# A nanobody against 7-cyano-7-deazaguanine reductase

A tryptophan sits in a short helix near the C-terminus of the target, the NADPH-dependent 7-cyano-7-deazaguanine reductase of an Actinomycetes bacterium. Beside it lie strands bearing both hydrophobic and charged side chains. A script mutated a 125-residue nanobody against this site, and each design was compared with the best so far, the incumbent. Every structure here was modelled and every statement about binding is a prediction, with nothing measured.

Target sequence: MLETLENRFQGRDYLVELGAPEFTSICPLTDAPDFGELTIRYVPGEKLFELKSLRDYLTSFRERKILQEEVVNEVLERLVADGAPRFVEVEGEFAARGGMTTRVVASAGELPDSWISD

Starting nanobody: QVQLVESGGGSVQAGGSLRLSCAASGSIFSLKFMGWFRQAPGKEREGVAALLVVSGQGYYANSVKGRFTVSLDNAKNTVYLQMNSLKPEDTALYYCAAESRFPTDLRPSENWDYWGQGTQVTVSA

This is the structural model for those sequences.
Amino acid sequence: MLETLENRFQGRDYLVELGAPEFTSICPLTDAPDFGELTIRYVPGEKLFELKSLRDYLTSFRERKILQEEVVNEVLERLVADGAPRFVEVEGEFAARGGMTTRVVASAGELPDSWISD
Amino acid sequence: QVQLVESGGGSVQAGGSLRLSCAASGSIFSLKFMGWFRQAPGKEREGVAALLVVSGQGYYANSVKGRFTVSLDNAKNTVYLQMNSLKPEDTALYYCAAESRFPTDLRPSENWDYWGQGTQVTVSA
Repeated sequence: MLETLENRFQGRDYLVELGAPEFTSICPLTDAPDFGELTIRYVPGEKLFELKSLRDYLTSFRERKILQEEVVNEVLERLVADGAPRFVEVEGEFAARGGMTTRVVASAGELPDSWISD
Repeated sequence: QVQLVESGGGSVQAGGSLRLSCAASGSIFSLKFMGWFRQAPGKEREGVAALLVVSGQGYYANSVKGRFTVSLDNAKNTVYLQMNSLKPEDTALYYCAAESRFPTDLRPSENWDYWGQGTQVTVSA
């Protein structure tokens, strides 16, 4: 369960971007490590994610056998459940294996309407 | 590097419909937003509609809500602008644009990363 802090600026629409450049997990098909970079972008509701808790959560994947697509979606669901952000996107960019790189992107919620209007 | 090519512009009578297309090519997997801007003679360029690529969520200027729909065909890497119930005030040069970054203040950036050359839409009374 991710720890959270109070968002003291709820009347303002703003974006938080968090990078995890040293993400790693285990490929369930080969038992070899997967390496990648996760980027989390969110528009807070009532809560902010506490960074040490989030770092520990992402580090917990180090020994997990999990597909890269499942990583991104599982992290997304955890952020939604624990932080209730108005919008969140998780992007994973994973190192090449067999000459192929993988990029997985998933999101939940909606960006505020103030984005385009005027 | 991303290239954007618009098509589908033309002339139509008021109340008519047009569908604009914008085919994207190049390093398109990094794009976060795609959208449409327009510029009428003597006016500043304005945002018309935008789409968040990951979700397909569309955003619309108040002047076009309910009349215009933005959509994306991921298989063709093409964004569309369906324009219904056209008015003479919709006459403008329409530009496709794309952006690879999220705006930090969540307001539209006037300087998106990539732009097409524009397609003319003319609506006669």

Numbering runs sequentially along each chain, without an antibody scheme. Mutations always refer to the nanobody.

## CDR2 and the surrounding loops

The first design, Q57N, shortened a CDR2 glutamine that rested against the target's Glu110. It was predicted to have essentially no effect on binding, and the starting nanobody remained the incumbent. Asn57 and the binder's Tyr59 both gained hydrogen bonds to Glu110, while Tyr59 lost touch with the target's Ile116. The gains and the loss may have cancelled.

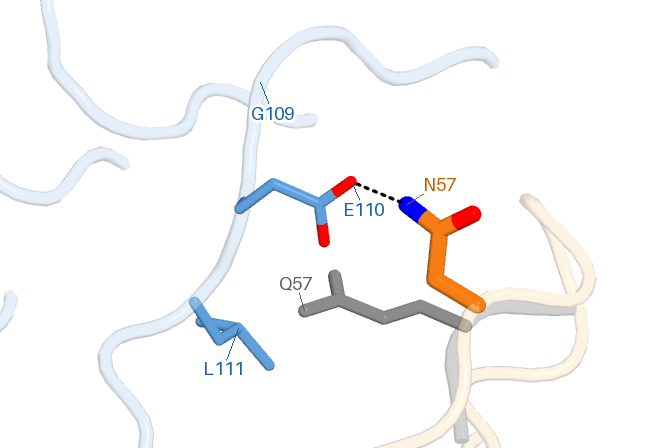
Q57N beside the target's Gly109, Glu110 and Leu111, with the old side chain gray, the new one orange and target residues blue. These views use one predicted model apiece and draw its polar contacts as dashes; some don't hold up in repeat predictions, and the text doesn't count them.

Q57Y/T104M/P108M changed the same glutamine and two CDR3 residues: Thr104, which grazed the target's Leu15, and Pro108, which lay against its Trp115 and Ile116. With these mutations applied, predicted binding fell sharply. The model could not place the nanobody reliably. All three replacements were larger, so crowding was plausible, but none could be singled out.

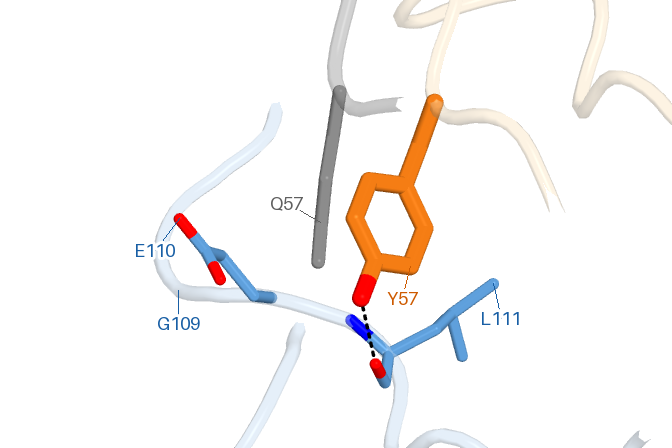
Q57Y with the target's Gly109, Glu110 and Leu111.

In V54F/D105E/P108S, Val54 had touched the target's Val105 and Ala106, Asp105 had brushed its Asp13, and Pro108 had met Trp115 and Ile116. Scoring the design suggested poorer binding. Phe54 reached only the valine's existing partners, Glu105 skimmed Trp115, and Ser108 made no lasting contact. The binder's Arg107 picked up the target's Ser117, while its Phe33, Ala50 and Tyr59 left Trp115. These shifts did not reveal which mutation was responsible.

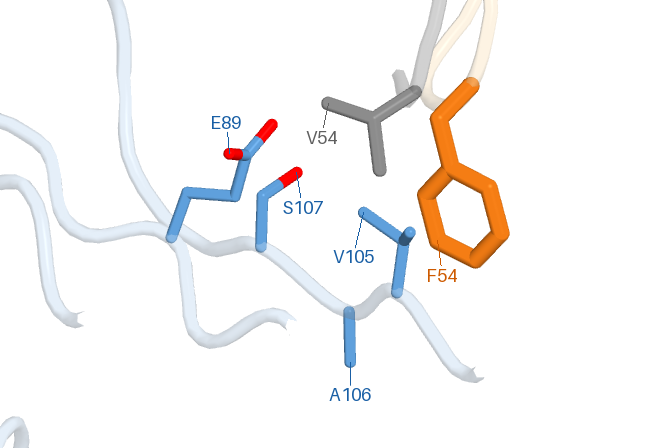
V54F with the target's Glu89, Val105, Ala106 and Ser107.

Consider next F33V/S55N/P108K. Phe33 in CDR1 had leaned on the target's Leu111 and Trp115, Ser55 had barely reached its Ser107, and Pro108 was still against the helix. Relative to the incumbent, predicted affinity was lowered. Neither Val33 nor Lys108 held a steady contact, and Asn55 only brushed the target's Phe87, Ser107 and Gly109. Losing the aromatic ring may have left a gap, although the other mutations could have contributed.

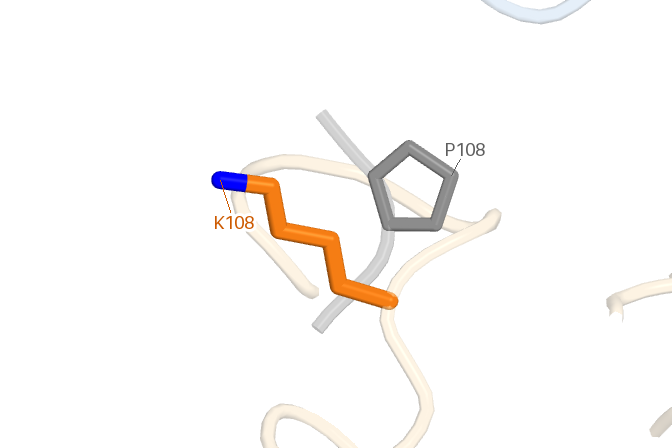
P108K, with the old binder laid onto the new pose and no target residue near enough to draw.

## The strand face and the Trp115 helix

F102D replaced a CDR3 phenylalanine that nestled among the target's Leu15, Arg41, Phe87 and Glu89. The mutation was predicted to weaken binding greatly, and no trustworthy pose emerged. Phenylalanine can cover both hydrophobic groups and the carbon stems of charged side chains. Aspartate probably lost that cover while bringing a negative charge close to Glu89.

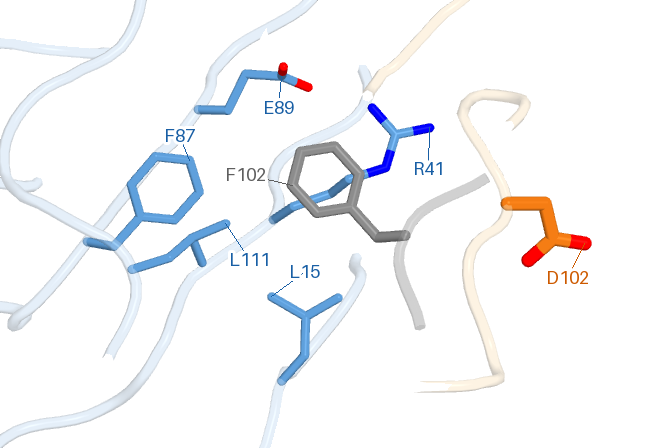
F102D laid onto the earlier design's pose, among the target's Leu15, Arg41, Phe87, Glu89 and Leu111.

F33S, on its own, removed the ring that met the target's Leu111 and Trp115. When it was applied, expected binding dropped steeply. The complex could no longer be modelled with confidence. A small polar serine presumably could not fill this hydrophobic space, consistent with valine's failure to reach the target from the same position.

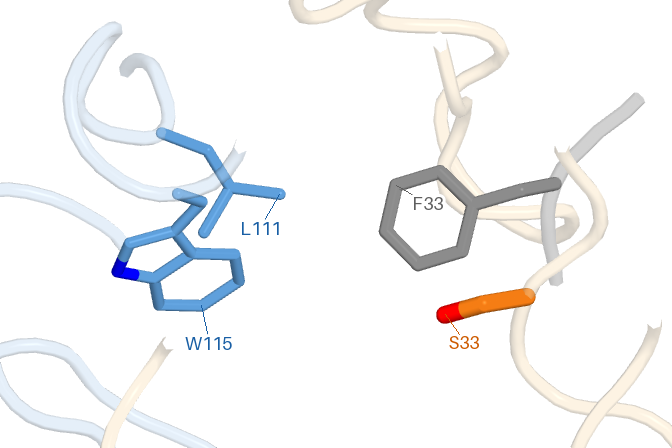
F33S beside the target's Leu111 and Trp115.

A50D altered a small CDR2 residue tucked against the target's Trp115 and Ile116. Scoring it suggested much poorer binding, with no dependable pose. Burying a carboxylate strips away its water, and these hydrophobic neighbours probably offered too little in return.

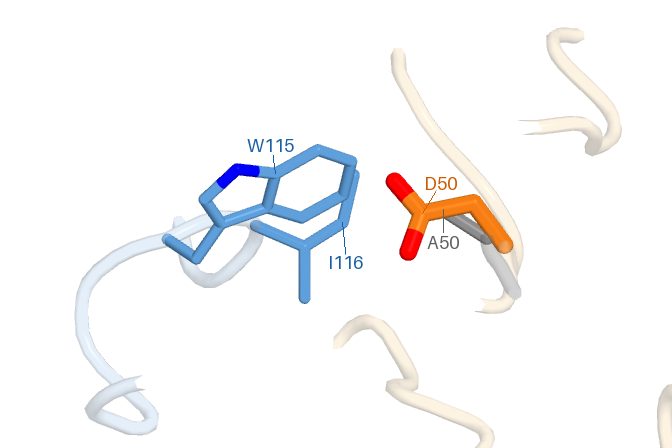
A50D laid onto the earlier design's pose, next to the target's Trp115 and Ile116.

Now consider P108S alone, at the proline that touched Trp115 and Ile116. Predicted affinity was raised, and this design became the incumbent. Ser108 itself had no steady partner, but its surroundings rearranged. The target's Trp115 exchanged the binder's Phe33, Ala50 and Tyr59 for Phe102 and Thr104, and framework Lys65 gained a hydrogen bond to the target's Ser117.

Removing the rigid proline may have let CDR3 settle differently around the helix. The result also suggested that the earlier decline with V54F/D105E/P108S came from the other two mutations, or from the combination.

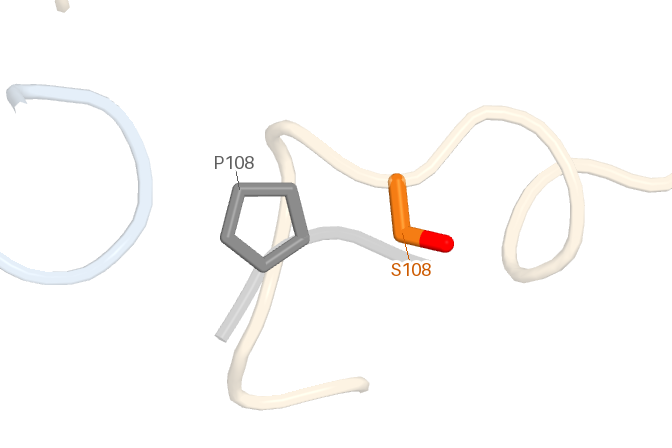
P108S, with the old binder laid onto the new pose and no target residue within drawing range.

## Along the target's C-terminal stretch

V54N/Y59W/L106R was built on the new incumbent. There, Val54 lay along the target's Val105, Ala106 and Ser107. Tyr59 touched Leu111 and Ile116 and hydrogen-bonded to the Leu111 backbone, while Leu106 rested on Trp115 and shared a backbone hydrogen bond with it. The mutations were predicted to weaken binding severely.

The new residues nevertheless found partners on the target. Asn54 hydrogen-bonded to Ser107, Trp59 to the Pro112 backbone, and Arg106 to the Trp115 backbone. However, the binder's Thr104 left Trp115 and Lys65 left Ser117. Trading two hydrophobic side chains for polar ones may have cost more than the new bonds repaid, but no mutation was isolated.

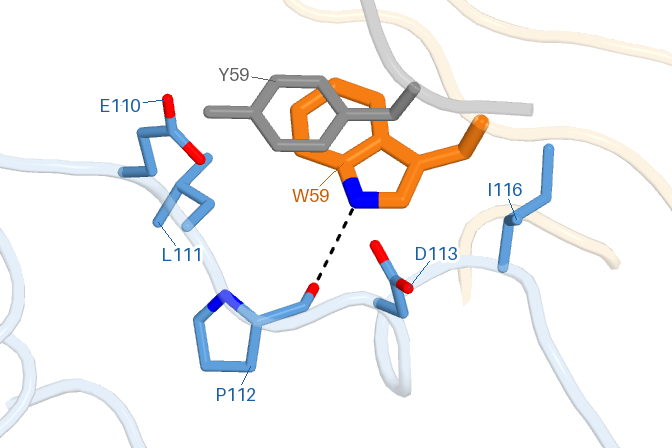
Y59W with the target's Glu110, Leu111, Pro112, Asp113 and Ile116.

Q57N then returned on the P108S background, where Gln57 only grazed the target's Glu110. With it applied, predicted binding went up, and the design took over as incumbent. Asn57 and Tyr59 again hydrogen-bonded to Glu110, while Lys65 lost its bond to Ser117. This time there was little glutamine contact to give up, and Tyr59 kept Ile116, which may explain why a previously neutral mutation helped.

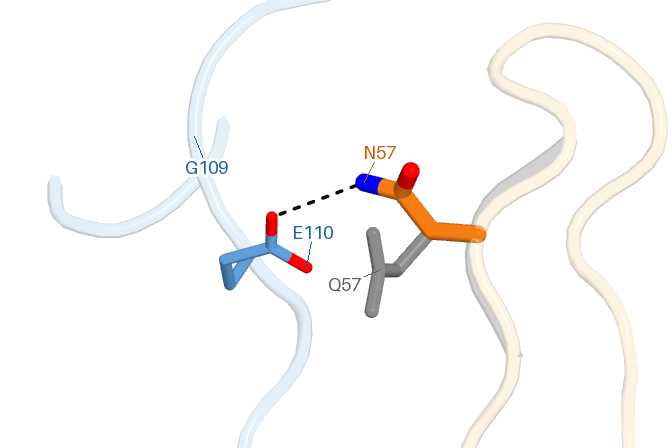
Q57N next to the target's Gly109 and Glu110.

P103I/D105N/W112Y changed three peripheral CDR3 residues. Pro103 and Asp105 had only skimmed the target's Trp115, and Trp112 had no regular partner. Scoring suggested better binding, so all three mutations were carried forward. Ile103, Asn105 and Tyr112 were just as peripheral. Elsewhere, Phe102 gained the target's Glu89 and lost Leu111, while Leu106 gained Ile116 as Tyr59 lost it. A subtle change in loop shape was possible, but the contacts did not explain the improvement.

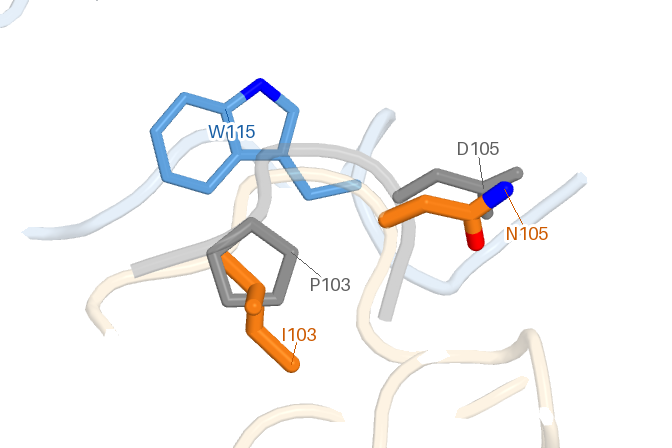
P103I and D105N near the target's Trp115.

## CDR1 and the charged patch

Consider F29H/K32E/F33T. The backbone of Phe29 had hydrogen-bonded to the target's Arg103, and Phe33 had touched Leu111. Lys32 had formed salt bridges with the target's Glu89 and Glu91, despite the nearby Arg41 and Arg103. Against the incumbent, predicted affinity was drastically lowered, and no credible pose was found. The charge reversal could have turned those salt bridges into repulsion. Yet losing Phe33 had been damaging by itself, so K32E could not be assigned the blame.

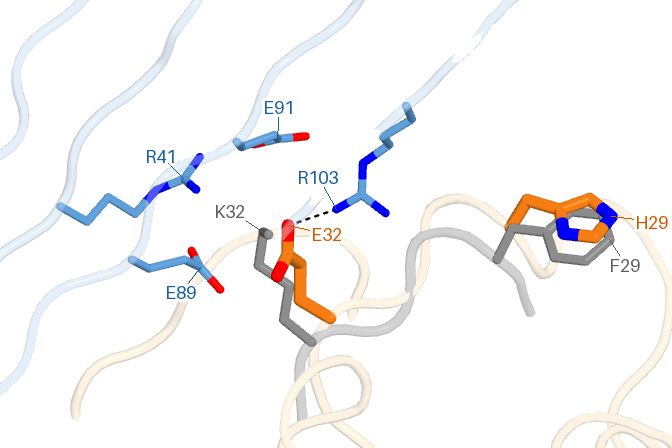
K32E and F29H with the target's Arg41, Glu89, Glu91 and Arg103.

## CDR3 between strands and helix

F102I/I103T/L106P involved Phe102, which now spanned the target's Leu15, Arg41, Phe87, Glu89 and Trp115. Ile103 grazed Trp115, while Leu106 touched Trp115 and Ile116 and kept its backbone bond to the tryptophan. The design was predicted to weaken binding markedly, and its placement was uncertain. Isoleucine lacks a broad, flat ring, and proline has no backbone NH and restricts loop shape. Either could have disrupted the fit.

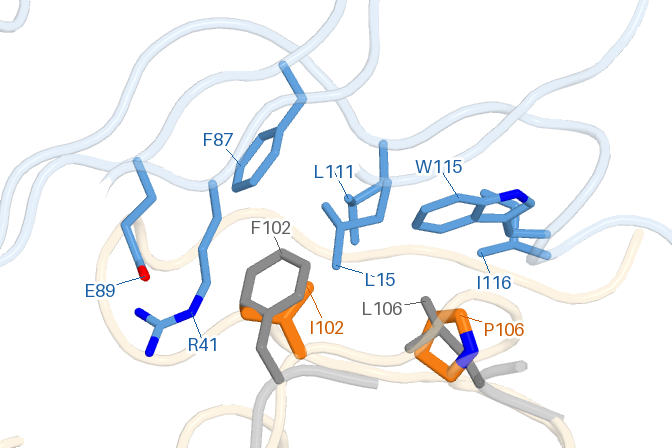
F102I and L106P among the target's Leu15, Arg41, Phe87, Glu89, Leu111, Trp115 and Ile116.

S55D/I103V/L106I changed Ser55, at the fringe of the target's Ser107, along with the same Ile103 and Leu106 beside the helix. With these applied, computed binding went far down. Asp55 and Val103 made only glancing contacts. Ile106 retained the backbone bond and touched Ile116, but no longer lay against Trp115. The hydrogen bonds from Asn57 and Tyr59 to Glu110 vanished, as did a salt bridge from Lys65 to the target's Asp113. Isoleucine's different branching or the added negative charge may have shifted the interface, though their effects could not be separated.

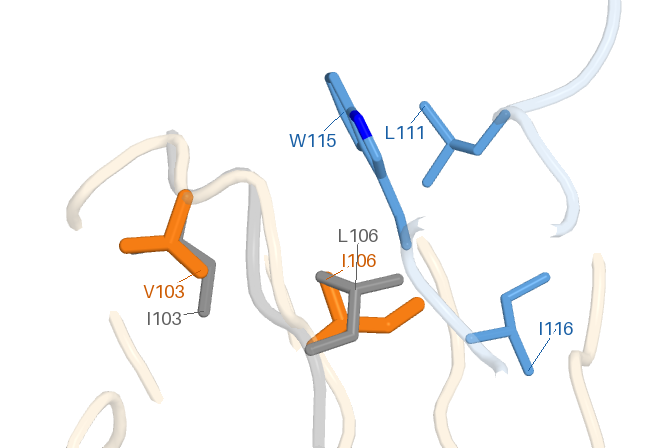
L106I and I103V with the target's Leu111, Trp115 and Ile116.

F102R put a long cation in place of the ring that bridged the target's Leu15, Arg41, Phe87, Glu89 and Trp115. Scoring suggested far poorer binding. Arg102 found no stable partner, even in Glu89. The binder's Ile103 moved against Leu15 and Arg41, and Thr104 lost Leu15 and Trp115. With both charges faring badly here, the pocket appeared to prefer a neutral aromatic side chain.

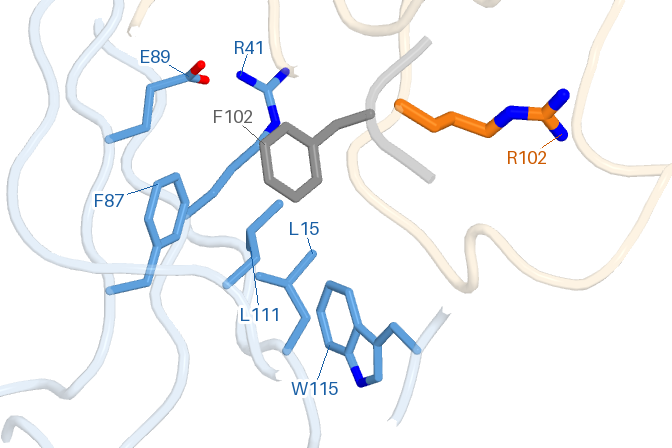
F102R among the target's Leu15, Arg41, Phe87, Glu89, Leu111 and Trp115.

## What the predictions favored

The best design overall carried Q57N/P103I/D105N/P108S/W112Y. It had a confidently modelled interface and was predicted to bind far better than the starting nanobody.

Final sequence: QVQLVESGGGSVQAGGSLRLSCAASGSIFSLKFMGWFRQAPGKEREGVAALLVVSGNGYYANSVKGRFTVSLDNAKNTVYLQMNSLKPEDTALYYCAAESRFITNLRSSENYDYWGQGTQVTVSA

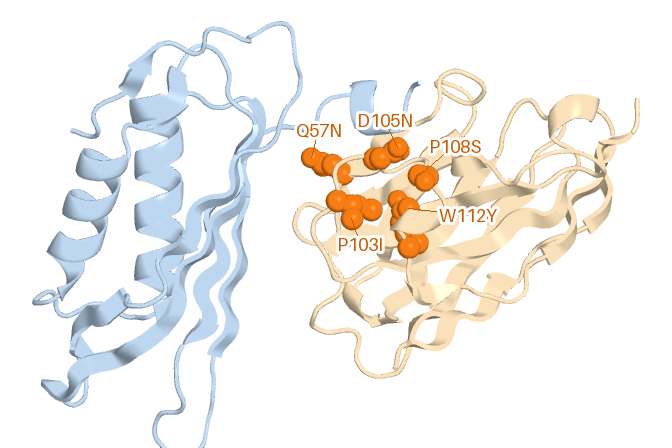
The whole final complex, with the target pale blue, the binder pale orange and side chains that differ from the start as orange spheres.

The predictions favored a hydrophobic centre, with the binder's Phe102 between the target's strands and Trp115, and Phe33 against Leu111. Leu106 and Thr104 also enclosed Trp115, while Leu52 covered the target's Phe87 and Leu111, and Val54 followed its strand from Val105 to Ser107. Support for these four residues came from modelled contacts or combined mutations, so it was less direct.

Around that centre, the favored design answered the target's acidic residues with Lys32 at Glu89 and Glu91, Asn57 and Tyr59 at Glu110, and Lys65 at Asp113. Serine was preferred to proline at binder position 108, even without a contact of its own. The clearest things to avoid, by these predictions, were a charge at binder position 102, aspartate at 50, and a small polar residue at 33.